# Minibinder edits against an Apilactobacillus cold-shock domain

A phenylalanine, exposed on a strand beside two others, marks the binding site on the CSD domain-containing protein from Apilactobacillus. The binder is a helical miniprotein of 89 residues. All structures and binding effects described here are computed, not measured.

Target sequence: MINGKIDNFNAEHDFGFLKDDDKNKVFFHASAVINKRSKDIAIGQKATYQVAEGKKGLQAVKITILE

Starting binder: SEEEEDDEGAPEENVEVDSRVFMDAAMLIFNLLAGKLSARETIRRLRILARKAGRELRRIVRRLIRGVRRGDIAMVKRALERLPLWFMQ

Folding the sequences together gives this model.
Amino acid sequence: MINGKIDNFNAEHDFGFLKDDDKNKVFFHASAVINKRSKDIAIGQKATYQVAEGKKGLQAVKITILE
Amino acid sequence: SEEEEDDEGAPEENVEVDSRVFMDAAMLIFNLLAGKLSARETIRRLRILARKAGRELRRIVRRLIRGVRRGDIAMVKRALERLPLWFMQ
Repeated sequence: MINGKIDNFNAEHDFGFLKDDDKNKVFFHASAVINKRSKDIAIGQKATYQVAEGKKGLQAVKITILE
Repeated sequence: SEEEEDDEGAPEENVEVDSRVFMDAAMLIFNLLAGKLSARETIRRLRILARKAGRELRRIVRRLIRGVRRGDIAMVKRALERLPLWFMQ
């Protein structure tokens, strides 16, 4: 599990970026967030997640928002 | 990822470059829609990104540029919706 924060998020378009403690950014789609709907996701929220490799690059999966 | 250079008419797709273009283009539009970046500066930066992008991503970026130039927010939002769909294929 990686610890990070919601670095940016657009609720209307349901995607954004997470940033871990080492400043690595990764794409996420709101559908990968287990415990919150898109409308409840906000910049600065702490999260735990895993990173998976897709065809176009890395994306976050199994995202849990910790608030 | 690989850097391939051929003739001027057939740019090659590079996954690592396209991934970076995707992230940067999305952030530019997020900042534009939030009022943190001007249309002029957004277009300037998107044009740089479009030159680096492979064919499919370049089409989406070019549509973003067109929407911003026209002040057509609906066009910008429709093109923005295509970015995550393209990325998640």

That phenylalanine is the target's F15, which forms an aromatic patch with F17 and F27. Target loops carrying E12/H13 and K55/K56 flank it. The binder meets this surface with helices 1 and 4. Every edit is to the binder, and each variant is made from and compared with the best design so far, called the parent.

## 1. K77Y

The K77Y variant is compared with the parent, and its predicted binding is much worse. Binder K77, in helix 4, forms a salt bridge with target E12 and a backbone hydrogen bond to H13. Tyrosine only packs against H13. A neutral ring cannot pair with the glutamate's charge, which probably explains the loss.

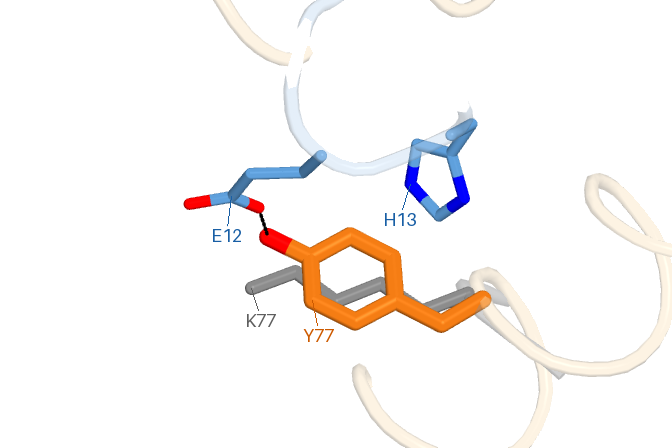
K77Y near target E12 and H13, with the old side chain gray, the new one orange and target residues blue. These views use one predicted model apiece and draw its polar contacts as dashes; the text follows the consensus of the predictions, so the two can differ.

## 2. F30I

With F30I, the modelled affinity falls sharply. Binder F30, in helix 1, rests on target N10 and F15, and isoleucine reaches the same residues. The contacts alone therefore do not explain the drop, although a short, branched side chain may cover this surface less well than a flat ring.

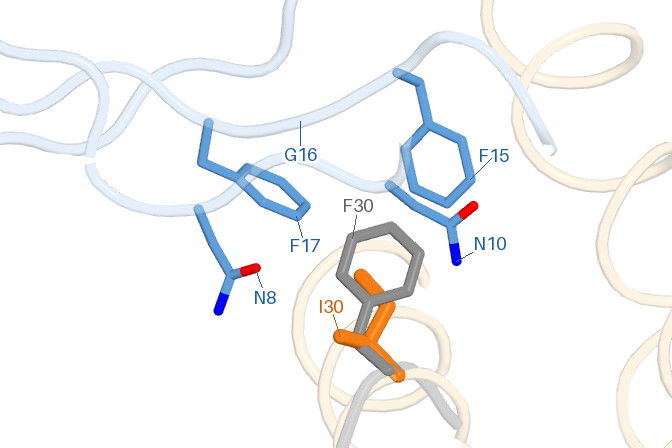
F30I beside target N8, N10 and F15 to F17.

## 3. E81D/Q89N

If E81D/Q89N is introduced, binding is expected to improve. In helix 4, D81 hydrogen-bonds to target H13, where glutamate only packed. The terminal N89, like glutamine before it, just grazes target K55 and K56. Binder W86 gains a backbone hydrogen bond to K56, while K77 loses its own to H13. The new bonds may account for the gain, but neither edit is tested alone. Both carry forward.

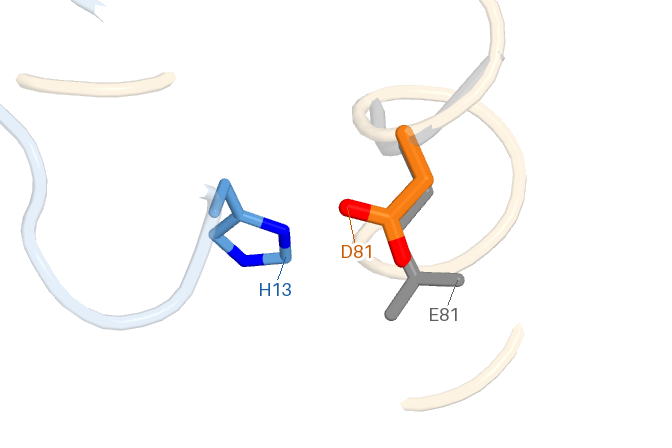
E81D next to target H13.

## 4. F30L

Set against the new parent, F30L is predicted to bind far more weakly. Leucine keeps the contacts with target N10 and F15 and adds N8 and F17. Elsewhere, binder M23 picks up target K25 and F22 loses F17. Touching more residues does not bring a better outcome here, and the result again suggests that the ring's shape matters.

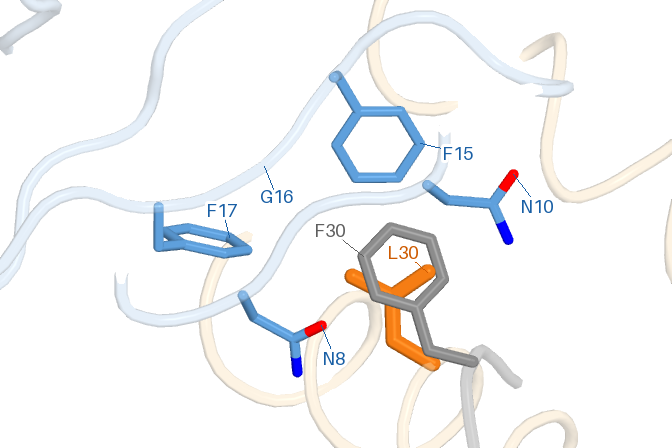
F30L among target N8, N10 and F15 to F17.

## 5. P84K

Through P84K, the computed affinity rises. Proline in helix 4 packs against target F15 and F27. Lysine keeps F15, reaches H29 and hydrogen-bonds to the backbone of H13. Binder F30 also gains target N8 and F17, F87 trades L58 for Q59, and D81 loses its bond to H13. Lysine plausibly suits this spot because its hydrocarbon stem can lie on a ring while its amine reaches the backbone. K84 joins the parent.

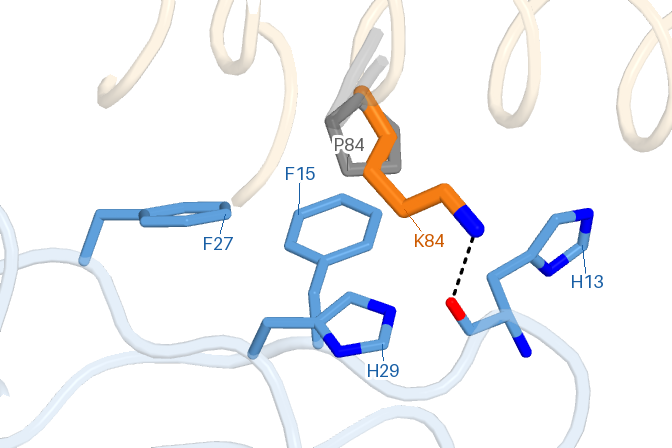
P84K with target H13, F15, F27 and H29.

## 6. S19Q/F22I/F30S/L80H

Introducing S19Q/F22I/F30S/L80H is expected to weaken binding greatly, and no reliable complex emerges. In the parent, binder F22 covers target F17 and F27, F30 spans the surface from N8 to F17, and L80 lies on H13 and F15. S19 only skirts target K56 and G57. Stripping so much hydrophobic packing at once is a likely cause, though no single edit can be blamed.

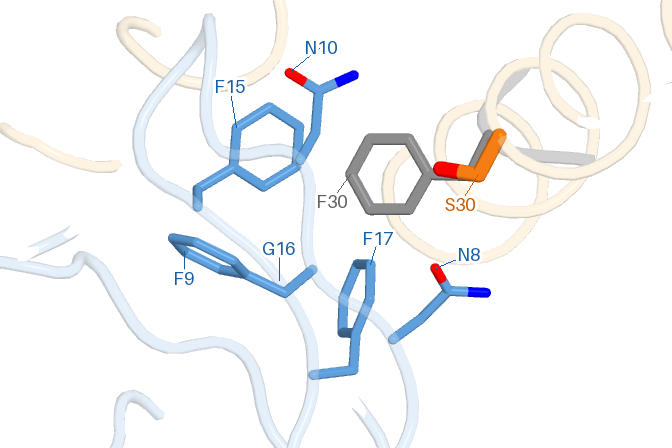
F30S, laid onto the parent's pose, near target N8 to N10 and F15 to F17.

## 7. K84E

The K84E variant is judged much worse than the parent in predicted binding. Glutamate stays on target F15 and hydrogen-bonds to H29, but gives up the bond to the H13 backbone. Binder D81 regains its bond to H13, and M88 loses H29. A carboxylate cannot donate a hydrogen bond as lysine does, and the substitute bonds apparently do not compensate.

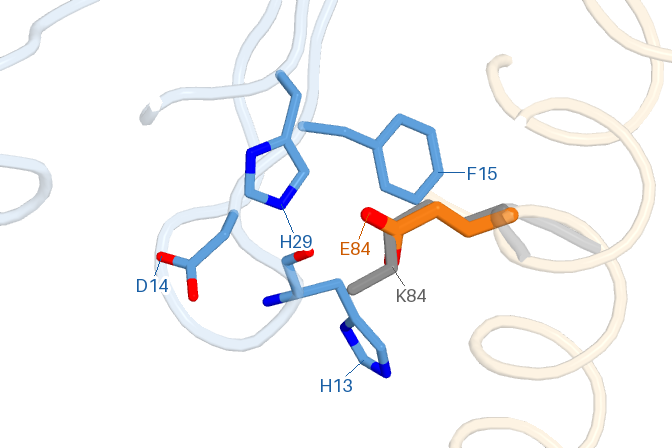
K84E with target H13, D14, F15 and H29.

## 8. F22I/D81E

Modified by F22I/D81E, the binder loses much of its predicted affinity, and its position on the target becomes uncertain. In the parent, F22 in helix 1 lies against target F17 and F27, while D81 packs on H13. Because E81 is compatible with a bound pose in the starting design, removal of the ring at 22 is the likelier cause, although it is not isolated.

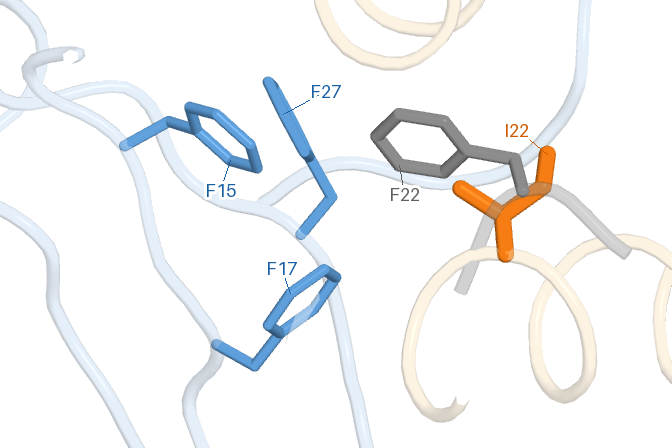
F22I facing target F15, F17 and F27.

## 9. S19D/F22I/N31D/L80M

If S19D/F22I/N31D/L80M is introduced, binding is expected to be far weaker, again without a dependable pose. Binder S19 and N31 are peripheral, brushing target K56/G57 and N8 respectively, whereas F22 and L80 sit on the aromatic patch. Every variant containing F22I loses its pose, which implicates that edit, but the added acids or the methionine could contribute.

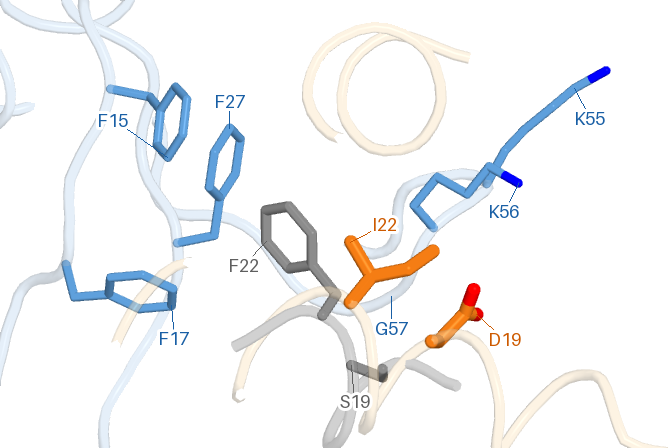
S19D and F22I near target F15, F17, F27 and K55 to G57.

## 10. K84S

Compared with the parent, K84S has much poorer predicted binding. Serine retains the contact with target F15 but reaches neither H29 nor the H13 backbone. Together with the glutamate result, this suggests that the position benefits from both length and a hydrogen-bond donor at the tip.

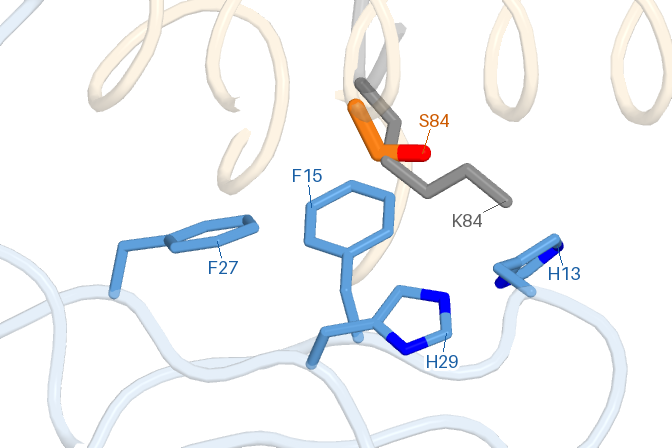
K84S with target H13, F15, F27 and H29.

## 11. N31M/K77R/F87L/N89F

With N31M/K77R/F87L/N89F, the computed affinity drops steeply and the binder cannot be placed with confidence. In the parent, F87 in helix 4 packs against target F27, K56, G57 and Q59, and K77 pairs with E12. Binder N31 and N89 make only glancing contact. Arginine preserves the charge at 77, so the lost ring at 87 or the new hydrophobic groups at the rim are more plausible causes, but the effects cannot be separated.

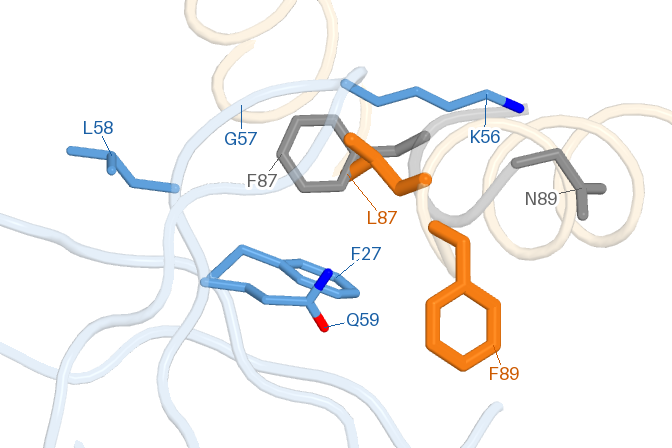
F87L and N89F near target F27 and K56 to Q59.

## 12. S19W

Introducing S19W is predicted to weaken binding substantially. Serine in helix 1 scarcely meets target K56 and G57, and tryptophan packs against G57. The contacts do not explain so large a loss. The bulky ring may simply be hard to accommodate beside this loop.

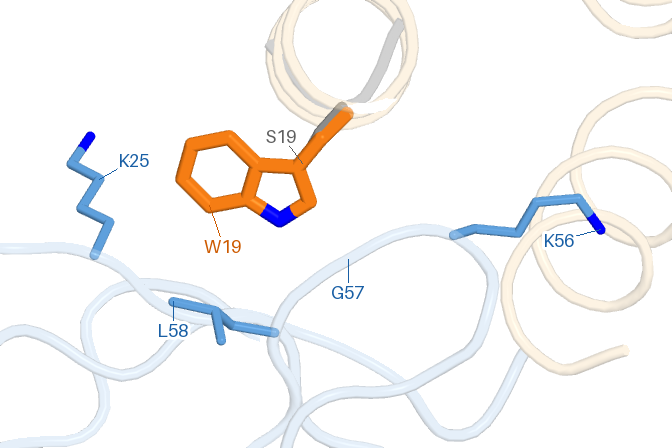
S19W near target K25 and K56 to L58.

## 13. A26F/F30Q/L80M/K84R

The A26F/F30Q/L80M/K84R variant is judged far worse in modelled binding. Binder F26 extends beyond alanine's contacts with target F15 and F17 into the area that F30 covered. Q30 leaves those rings and hydrogen-bonds to target N8, N10 and the F9 backbone.

In helix 4, M80 hardly engages the target, and R84 keeps F15 but loses H29 and the H13 backbone bond. Binder F22 gains target F15, while M27 loses F17 and K77 stops packing on H13. The new helix 1 contacts apparently fail to offset these losses, whose individual costs are unknown.

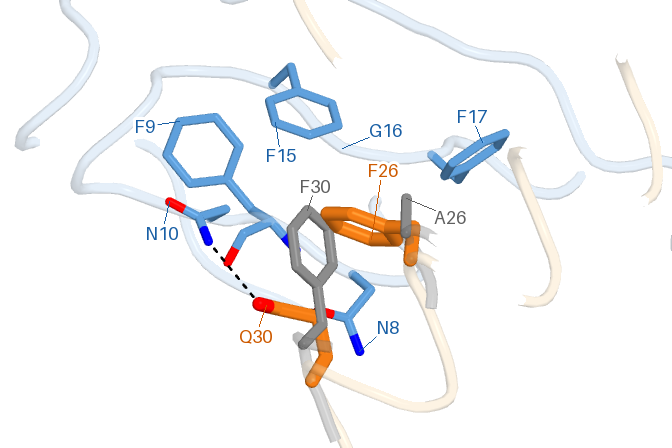
F30Q and A26F against target N8 to N10 and F15 to F17.

## 14. F30M/N89S

Through F30M/N89S, the predicted affinity falls. Methionine keeps the ring's contacts with target N8, N10, F15 and F17 but loses G16. Binder S89 hydrogen-bonds to target K56, and M27 gains K25. The decline is milder than with isoleucine or leucine at 30, either because flexible methionine mimics the ring better or because S89 compensates.

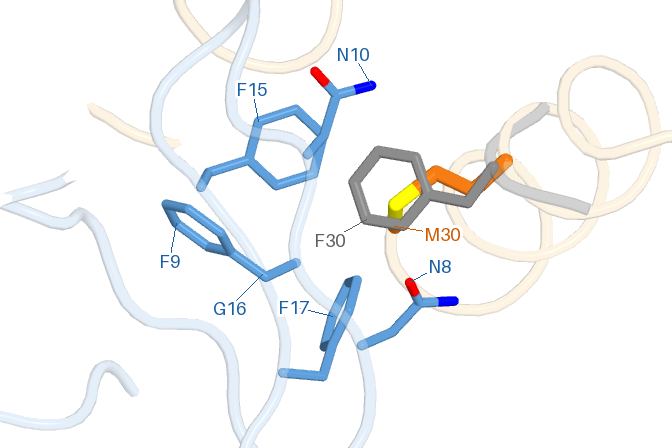
F30M beside target N8 to N10 and F15 to F17.

## 15. L80S

If L80S is introduced, binding is expected to weaken markedly. Leucine in helix 4 packs against target H13 and F15, whereas serine barely reaches either. The small polar side chain probably leaves a gap where leucine shielded the rings from water.

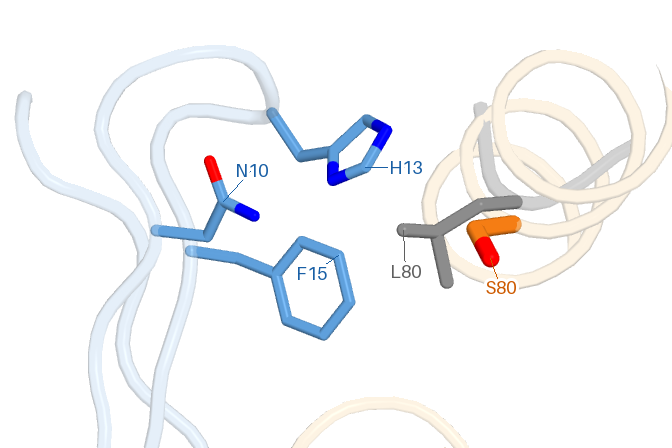
L80S facing target N10, H13 and F15.

## 16. S19E/F30L/K77Q/L80R

Against the parent, S19E/F30L/K77Q/L80R is predicted to bind much more weakly and yields no trustworthy pose. It repeats F30L, already unfavorable alone, and removes the charge that pairs with target E12. It also puts charges at binder position 80, over target H13 and F15, and at 19, near K56. Several of these changes probably contribute.

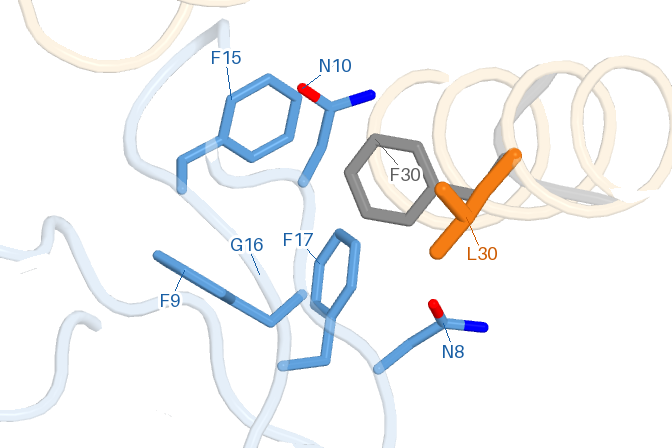
F30L, laid onto the parent's pose, near target N8 to N10 and F15 to F17.

## 17. M27E/K77R/D81E/F87Y

With M27E/K77R/D81E/F87Y, the computed affinity rises. Binder M27, in helix 1, packs against target N8 and F17. Glutamate keeps F17, hydrogen-bonds to N8 and forms a salt bridge with K25, although it sits near the like charge of D7.

In helix 4, R77 preserves the salt bridge with target E12, and both R77 and E81 hydrogen-bond to H13. Y87 retains the packing on target F27, K56 and G57, loses Q59 and adds a hydrogen bond to the L58 backbone. The gain may come from adding polar contacts while keeping the aromatic packing, but no edit can be credited individually. All four are kept.

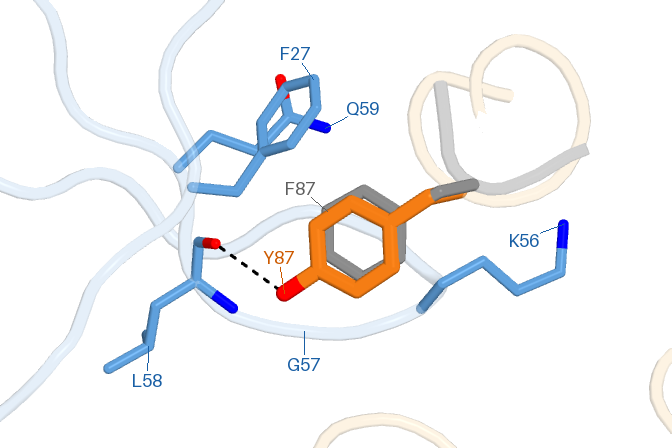
F87Y with target F27 and K56 to Q59.

## What the predictions favor

Variant 17 is the best design overall, with a confidently modelled interface and far stronger predicted binding than the starting binder. It carries M27E/K77R/P84K/F87Y/Q89N, and position 81 has returned to glutamate.

Final binder: SEEEEDDEGAPEENVEVDSRVFMDAAELIFNLLAGKLSARETIRRLRILARKAGRELRRIVRRLIRGVRRGDIAMVRRALERLKLWYMN

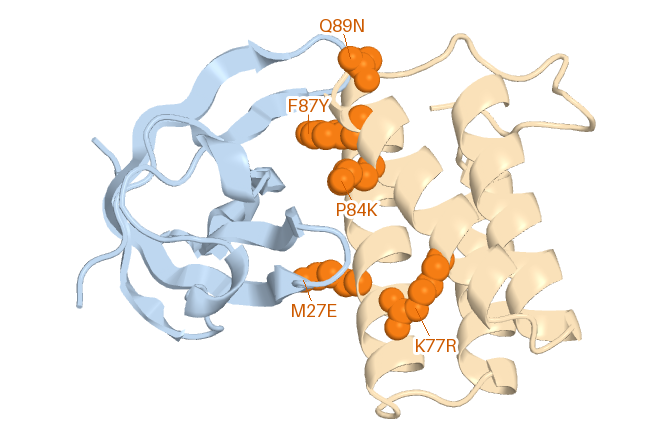
The final complex, with the target pale blue, the binder pale orange and side chains that differ from the start as orange spheres.

The predictions favor hydrophobic cover over target F15, F17 and F27. Binder position 30 does best with phenylalanine, and position 80 needs a hydrophobic side chain such as leucine. Rings at 22 and 87 also appear important, though that evidence comes from combined edits. Binder M23, A26, W86 and M88 complete the packing.

Around this core, the models favor long polar side chains with specific partners: lysine at 84 for the target's H13 backbone, and a positive charge at 77 for E12. The best design also pairs binder E27 with target K25 and N8, E81 with H13, and Y87 with the L58 backbone, although these edits are assessed only as a group.

The changes to avoid, on these predictions, are aliphatic replacements for the binder's interface rings, serine at 80, a short or acidic residue at 84, loss of the charge at 77 and tryptophan at 19.